User: A glycine with exposed backbone sits in a helix at this site on the target, dihydrofolate synthase / folylpolyglutamate synthase from Bacilli. The binder is an antibody Fv, numbered sequentially along each chain.

The target is: MDGAHNPHAIKALLATLQERFADYRKEILFTCIKTKALEDMLDLLGAMPDTELTLTHFDDSRATDENVLEEAAKSRNLSYQGWQDFLEQKLTDKKEEKQTVRIVTGSLYFLSQVRAYLMERKNENGYTKD

The starting design is: VH: DVKLVESGGGLVKLGGSLKLSCAASGFKFEYNALSWVRQTPEKRLELVATIYAVGDYTYHPDTMKGRFTISRDNAKNTLYLQMSSLKSEDTALYYCARIGLYEPQPIDYWGQGTTLTVSS VL: DVVMTQTPLSLPVSLGDPASISCRSSQSLLHSSGNNALHWYLQKPGQSPKLLIYKASNRFSGVPDKFSGSGSGTDFTLKISRVEAEDQGVYFCSQGLGYTHTFGGGTKLEIK

Backbone model:
Amino acid sequence: MDGAHNPHAIKALLATLQERFADYRKEILFTCIKTKALEDMLDLLGAMPDTELTLTHFDDSRATDENVLEEAAKSRNLSYQGWQDFLEQKLTDKKEEKQTVRIVTGSLYFLSQVRAYLMERKNENGYTKD
Amino acid sequence: DVKLVESGGGLVKLGGSLKLSCAASGFKFEYNALSWVRQTPEKRLELVATIYAVGDYTYHPDTMKGRFTISRDNAKNTLYLQMSSLKSEDTALYYCARIGLYEPQPIDYWGQGTTLTVSS
Amino acid sequence: DVVMTQTPLSLPVSLGDPASISCRSSQSLLHSSGNNALHWYLQKPGQSPKLLIYKASNRFSGVPDKFSGSGSGTDFTLKISRVEAEDQGVYFCSQGLGYTHTFGGGTKLEIK
Repeated sequence: MDGAHNPHAIKALLATLQERFADYRKEILFTCIKTKALEDMLDLLGAMPDTELTLTHFDDSRATDENVLEEAAKSRNLSYQGWQDFLEQKLTDKKEEKQTVRIVTGSLYFLSQVRAYLMERKNENGYTKD
Repeated sequence: DVKLVESGGGLVKLGGSLKLSCAASGFKFEYNALSWVRQTPEKRLELVATIYAVGDYTYHPDTMKGRFTISRDNAKNTLYLQMSSLKSEDTALYYCARIGLYEPQPIDYWGQGTTLTVSS
Repeated sequence: DVVMTQTPLSLPVSLGDPASISCRSSQSLLHSSGNNALHWYLQKPGQSPKLLIYKASNRFSGVPDKFSGSGSGTDFTLKISRVEAEDQGVYFCSQGLGYTHTFGGGTKLEIK
């Protein structure tokens, strides 16, 4: 998970992915807070080869409106999906033909919700913390 | 408007070297991967090299490796192709090409091309 | 290497008639996103290639709706509903998986 939330931070993330995971298939789940830089961040993400980009929304007063993200996905022919549904599909899907890295990015506030969700799911499955 | 303008072509002897340039305008140059594509006298299209938008990563077909180097200068909005050890089969029209966004990406804009002729 | 095979190589067409061009790839172009990595270009006489159709079926900006693309996997078709003089040129298909673009041999469309 990565909290990149502006074009500079997205460039740094992509450089890291290309350096360390060049031969991997990348799957990126992205949302952000309200910003004028949305199109710039999406364009940078769209320049990555072997990368599937999915847009989502999250429940926060600072979050970019769902309509804005859904239209951004539609106009770019990208997937738009609820982030919990996305995570559940990926957590249960273990058949990959190619090595895959999955990135959750775009907002620290979003990542906080994702981290809390994943910790709650782990506790419900009976895992001990120690 | 997207514009891609190639330059630097000409007549070169076998085994010689030449550097092509492509001046780009009308878009955020640093946000696109870019390619050189050549068209042979038989009108076949062949990828020569691609340079990624982020990082220093390039791709070239095996037939091109070791002889051609693609590079970019984002401050000057310019793409380059350094060619060496030129062979007669390298005679072609060389296009600068912009790679579109979002996998699987097309080539969405082409320049007018610059001609390389390799003579004995 | 993904080999792209176009048929026909030469396509004489009467003015106003439809035209159809086939493209076959040596391996599936179906991307995990559900999109096909198959693109069509038109090179008019004396010009550089221009994008017509991307991802098998999407018209690029400014392309008339008389052009349509179809197909999936390994077999793709470009159709022109009514051919006019301005549609003359060489049509190329291309695969675009992972920036490793390869091109078909081209189909020359001419008004007879």

How should I read comparisons between its variants?

Reply: Every structure and binding effect here is inferred by computation, not observed. Each variant is built on the best design so far and compared with it.

User: Is mutating heavy-chain tyrosine 102 to isoleucine, in CDR-H3, predicted to make the binder stickier?

Reply: No, it is predicted to be far less sticky. Tyr102 pairs backbone to backbone with that glycine, the target's Gly46. It also lies against target Leu42, Leu53, Arg76 and Leu78, and hydrogen-bonds to Asp43, Arg76 and the helix backbone. Isoleucine yields no reliable pose, probably because a short, branched side chain cannot supply both reach and polar bonds.

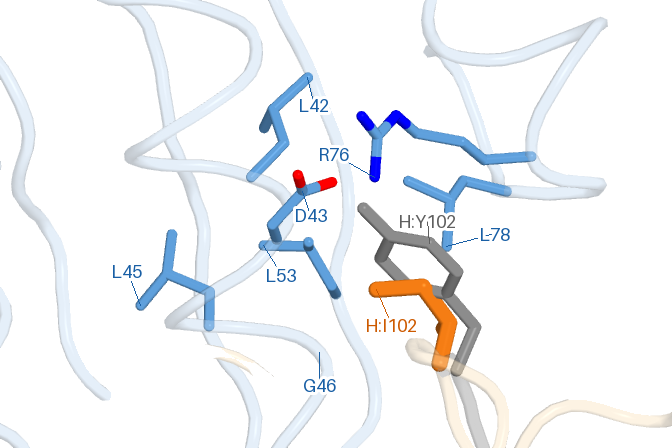
Heavy-chain tyrosine 102 to isoleucine near target Leu42, Gly46 and Arg76, with the old side chain gray, the new orange and target residues blue. Only one of the repeated predictions is pictured each time, with dashes for its possible hydrogen bonds; the text follows the consensus of the predictions, so the two can differ.

User: Is the target predicted to be bound less tightly after mutating heavy-chain tyrosine 102 to asparagine?

Reply: Yes, far less tightly, the predictions say, again without a dependable pose. Asparagine can hydrogen-bond but has no ring to cover the target's leucines, so polarity alone seems insufficient.

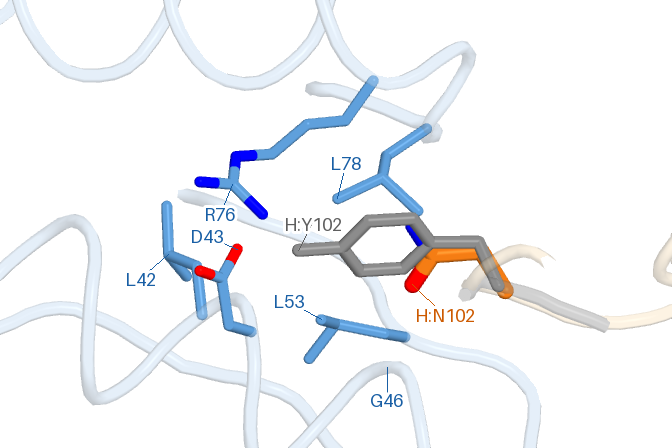
Heavy-chain tyrosine 102 to asparagine, with target Leu42, Leu53 and Leu78.

User: Is heavy-chain alanine 53 to asparagine, in CDR-H2, beneficial, detrimental or neutral?

Reply: Detrimental, by prediction. Ala53 only grazes target Ala47, and the variant's placement is uncertain. A larger, polar group may not fit, though that faint contact explains little.

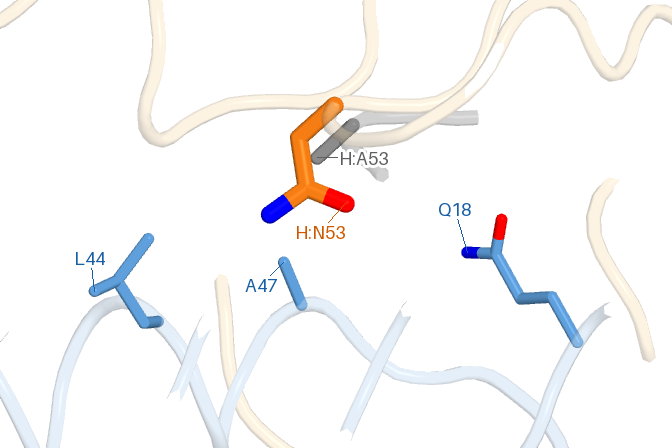
Heavy-chain alanine 53 to asparagine, with target Gln18, Leu44 and Ala47.

User: Is predicted binding enhanced by heavy-chain tyrosine 31 to arginine, in CDR-H1?

Reply: No, predicted binding is diminished. Tyr31 rests on target Asp40 and Leu44. Arginine could in principle pair with the aspartate, but no convincing pose emerges, suggesting that a flat ring suits this helix better.

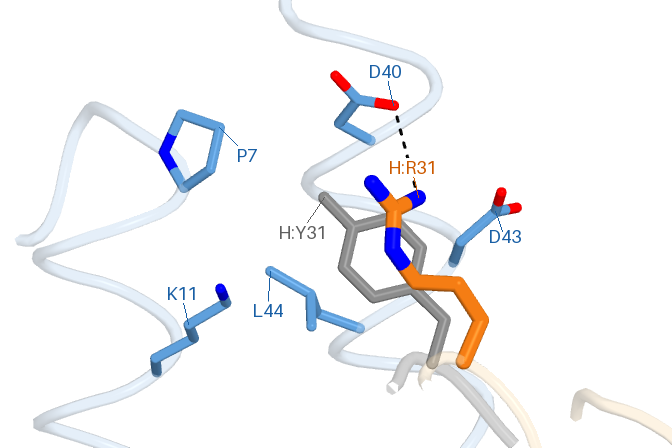
Heavy-chain tyrosine 31 to arginine, with target Asp40, Asp43 and Leu44.

User: Where does a variant combining heavy-chain glycine 55 to isoleucine, heavy-chain glutamate 103 to histidine and light-chain leucine 97 to arginine stand?

Reply: Ahead in predicted binding, so all three carry forward. Ile55 reaches target Ala15 and Gln18, where glycine had no steady contact. His103 keeps glutamate's contacts with target Asp50, including a backbone hydrogen bond, and adds Thr51. Removing a negative charge beside Asp50 may help. Position 97 has no steady contact before or after, while light-chain Ser33 gains a hydrogen bond to target Glu52. No single mutation can take the credit.

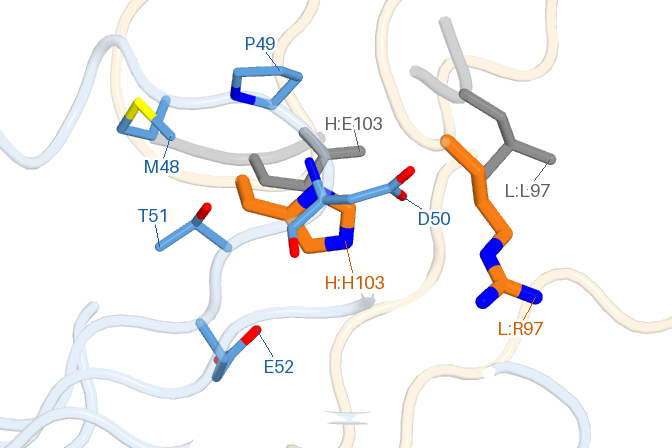
Heavy-chain glutamate 103 to histidine and light-chain leucine 97 to arginine, with target Asp50, Thr51 and Glu52.

User: Is heavy-chain isoleucine 55 to aspartate expected to make the binder stickier?

Reply: Yes, it is expected to be stickier, and Asp55 is kept. It merely brushes target Ala15, giving up isoleucine's packing, but heavy-chain Val54 now settles against target Ala15, Gln18 and Met48. A few contacts disappear, including His103's hydrogen bond to the target. The gain may come from how the loop sits rather than from aspartate's own contacts.

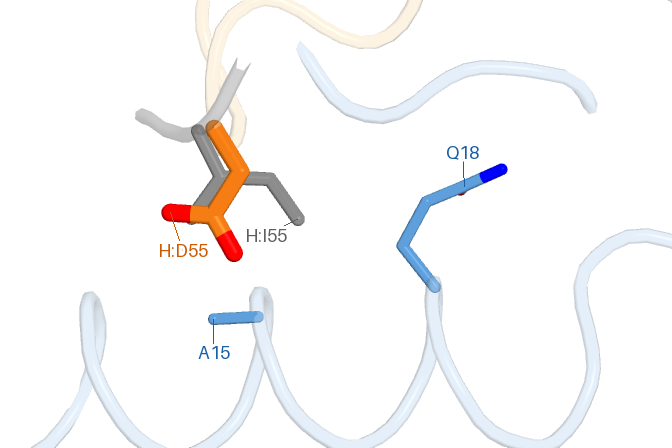
Heavy-chain isoleucine 55 to aspartate, with target Ala15 and Gln18.

User: Is the target expected to be bound less tightly with heavy-chain leucine 101 to asparagine, histidine 103 to asparagine and glutamine 105 to glycine together?

Reply: Yes, less tightly, as modelled. Asn101 retains leucine's contacts with target Asp43, Gly46 and Ala47 and adds a backbone hydrogen bond. Asn103 leaves target Asp50 and bonds to the backbone of Gly46, Met48 and Thr51. However, Gly105 loses glutamine's bonds to the Gly46 and Met48 backbone, and heavy-chain Tyr102 loses target Leu42. The new bonds apparently do not compensate, though the mutations cannot be judged separately.

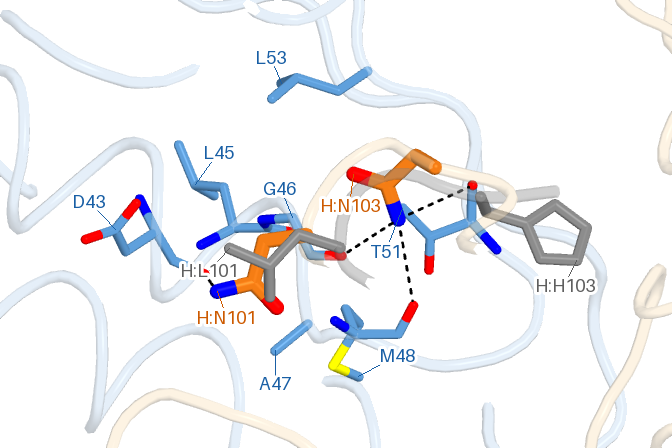
Heavy-chain histidine 103 to asparagine and leucine 101 to asparagine, with target Asp43, Gly46 and Thr51.

User: Which label fits heavy-chain glutamine 105 to leucine alone: beneficial, detrimental or neutral?

Reply: Strongly detrimental, as computed, with no trustworthy pose. Glutamine's amide bonds to the target backbone at Gly46 and Met48, where the helix ends. Leucine is similar in size but cannot make those bonds, and may bury polar backbone groups without a partner.

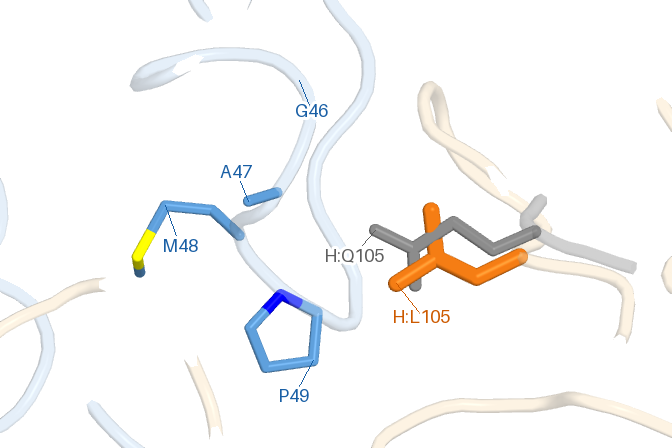
Heavy-chain glutamine 105 to leucine, with target Gly46, Ala47 and Met48.

User: Is computed binding enhanced by heavy-chain tyrosine 57 to leucine, in CDR-H2?

Reply: No, it is expected to diminish. Tyr57 spans target Gln18 and Ala22, whereas leucine reaches only Gln18, and heavy-chain Val54 loses its own Gln18 contact. The ring's length probably matters.

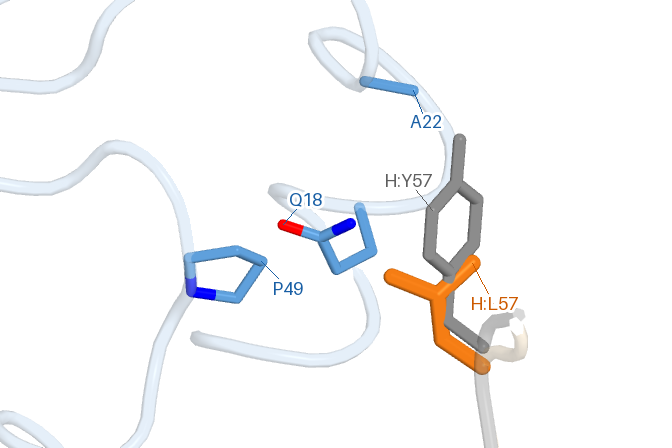
Heavy-chain tyrosine 57 to leucine, with target Gln18, Ala22 and Pro49.

User: Where does a variant with heavy-chain tyrosine 57 to serine, heavy-chain tyrosine 102 to histidine and light-chain asparagine 35 to lysine stand?

Reply: Behind the best design so far in predicted binding. Ser57 loses target Ala22 and hardly meets Gln18. His102 holds target Gly46, Arg76 and Leu78 but misses Leu42 and Leu53. Lys35 turns faint contacts into a salt bridge with target Glu52 and a hydrogen bond to the Asn77 backbone. Shrinking both tyrosines plausibly outweighs that, although the individual effects are unresolved.

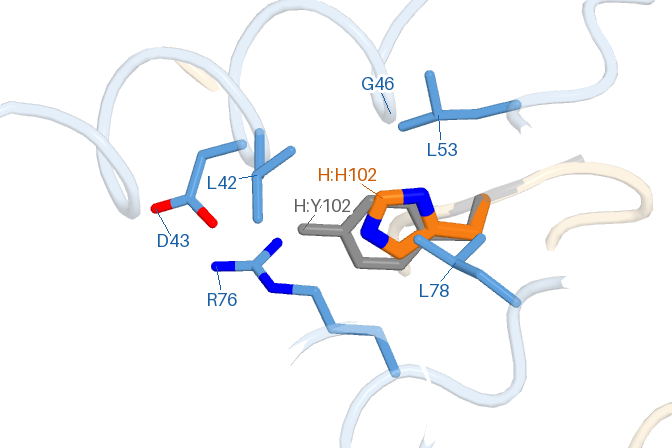
Heavy-chain tyrosine 102 to histidine, with target Leu42, Leu53 and Arg76.

User: Is light-chain serine 32 to threonine, in CDR-L1, predicted to make the binder stickier?

Reply: No, the prediction is about unchanged, so serine stays. It hydrogen-bonds to target Glu27, while threonine only skims Glu27 and Glu52. That bond seems to contribute little.

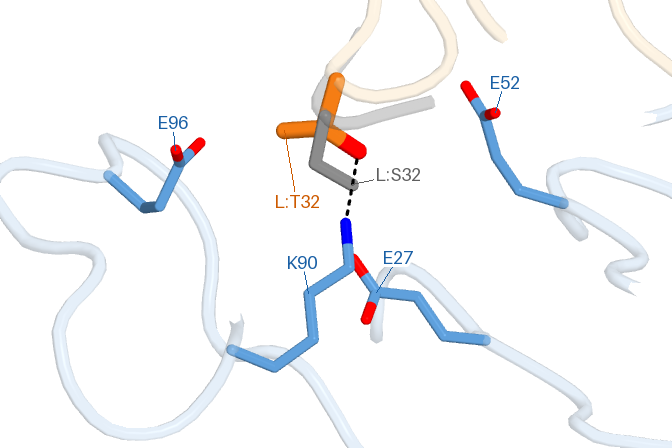
Light-chain serine 32 to threonine, with target Glu27 and Glu52.

User: Is the target predicted to be bound less tightly after light-chain serine 28 to phenylalanine?

Reply: No, about equally tightly by prediction, and the mutation is not kept. Neither side chain touches the target steadily, so the ring presumably has nothing to grip.

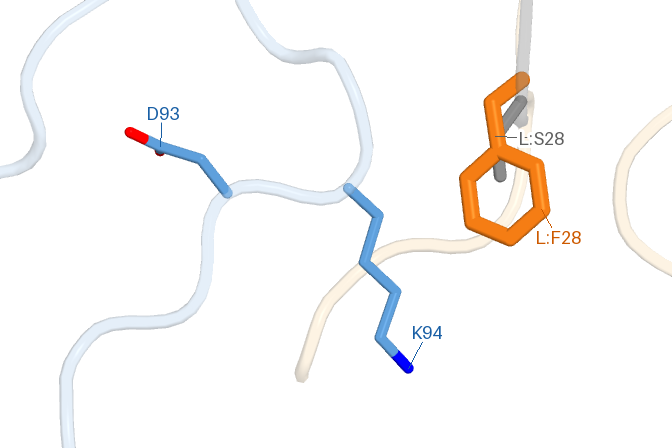
Light-chain serine 28 to phenylalanine, with target Asp93 and Lys94.

User: Is light-chain histidine 31 to arginine beneficial, detrimental or neutral?

Reply: Predicted to be beneficial, and it joins the best design so far. Histidine lies against target Glu52, whereas arginine sits near target Arg25, a like charge that would normally repel it. The contacts do not explain this gain.

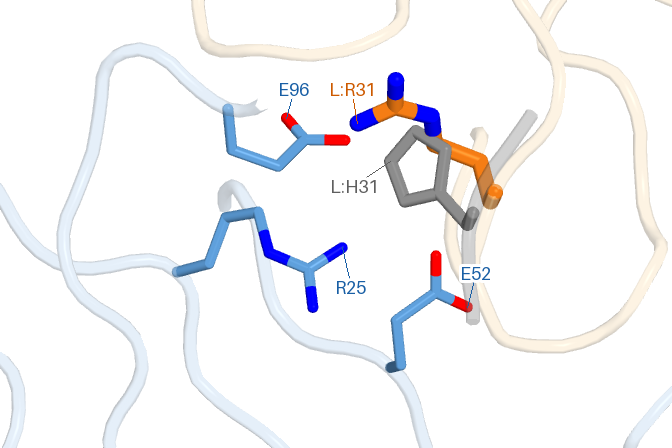
Light-chain histidine 31 to arginine, with target Arg25, Glu52 and Glu96.

User: Is modelled binding enhanced by combining heavy-chain valine 54 to alanine, light-chain serine 33 to glutamate and light-chain arginine 97 to lysine?

Reply: No, modelled binding is greatly diminished, and the pose becomes unreliable. Val54 covers target Leu14, Ala15, Gln18 and Met48, probably too much surface for alanine. Ser33 hydrogen-bonds to target Glu52, which glutamate could repel. Arg97 scarcely touches target Asp50, and lysine preserves its charge. The first two are plausible causes, but neither is isolated.

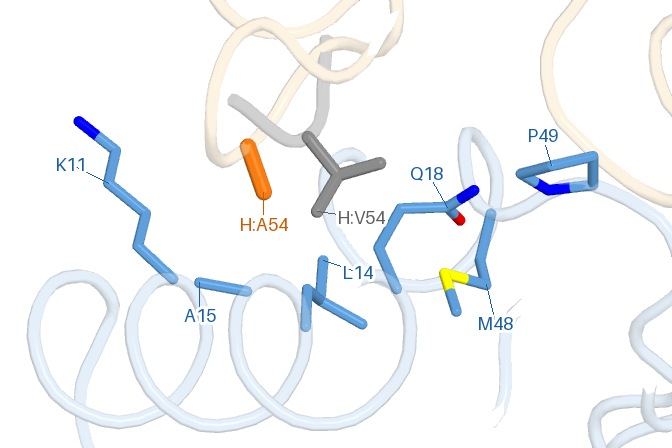
Heavy-chain valine 54 to alanine, with target Leu14, Ala15, Gln18 and Met48.

User: Which design comes out best overall?

Reply: The one carrying heavy-chain Asp55 and His103 with light-chain Arg31 and Arg97. It has a confidently modelled interface and is predicted to bind far better than the start.

Its sequence is: VH: DVKLVESGGGLVKLGGSLKLSCAASGFKFEYNALSWVRQTPEKRLELVATIYAVDDYTYHPDTMKGRFTISRDNAKNTLYLQMSSLKSEDTALYYCARIGLYHPQPIDYWGQGTTLTVSS VL: DVVMTQTPLSLPVSLGDPASISCRSSQSLLRSSGNNALHWYLQKPGQSPKLLIYKASNRFSGVPDKFSGSGSGTDFTLKISRVEAEDQGVYFCSQGRGYTHTFGGGTKLEIK

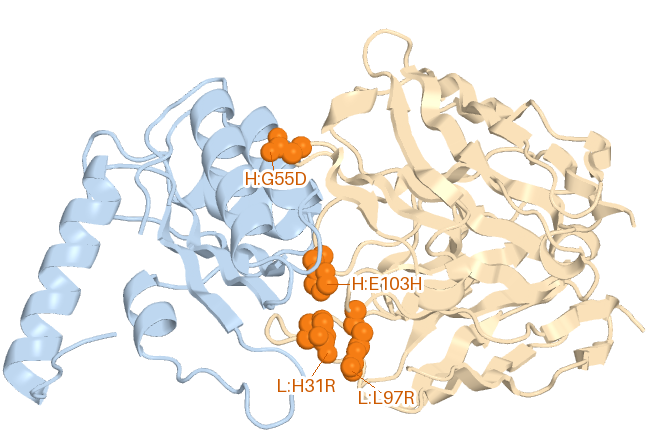
The whole final complex, with the target pale blue, the binder pale orange and side chains that differ from the start as orange spheres.

User: What does this target want from a binder?

Reply: The predictions favor two heavy-chain anchors around target Gly46: a tyrosine at 102, combining a broad ring with hydrogen bonding, and a glutamine at 105 to bond with the target backbone. Around them, they favor heavy-chain tyrosines at 31 and 57 and a small alanine at 53. Aspartate beats isoleucine at heavy-chain 55, and arginine beats histidine at light-chain 31, for less certain reasons.

Heavy-chain Val54 on the target's Leu14 and Met48 patch, heavy-chain His103 beside target Asp50, and light-chain Ser33 beside target Glu52 also look suitable, though they change only in combinations. Light-chain 28 and 32 tolerate the mutations tried.

The predictions argue against shrinking those tyrosines, swapping heavy-chain Tyr31 for arginine, replacing the glutamine's amide with a hydrophobic group, or trading broad packing for extra polar bonds.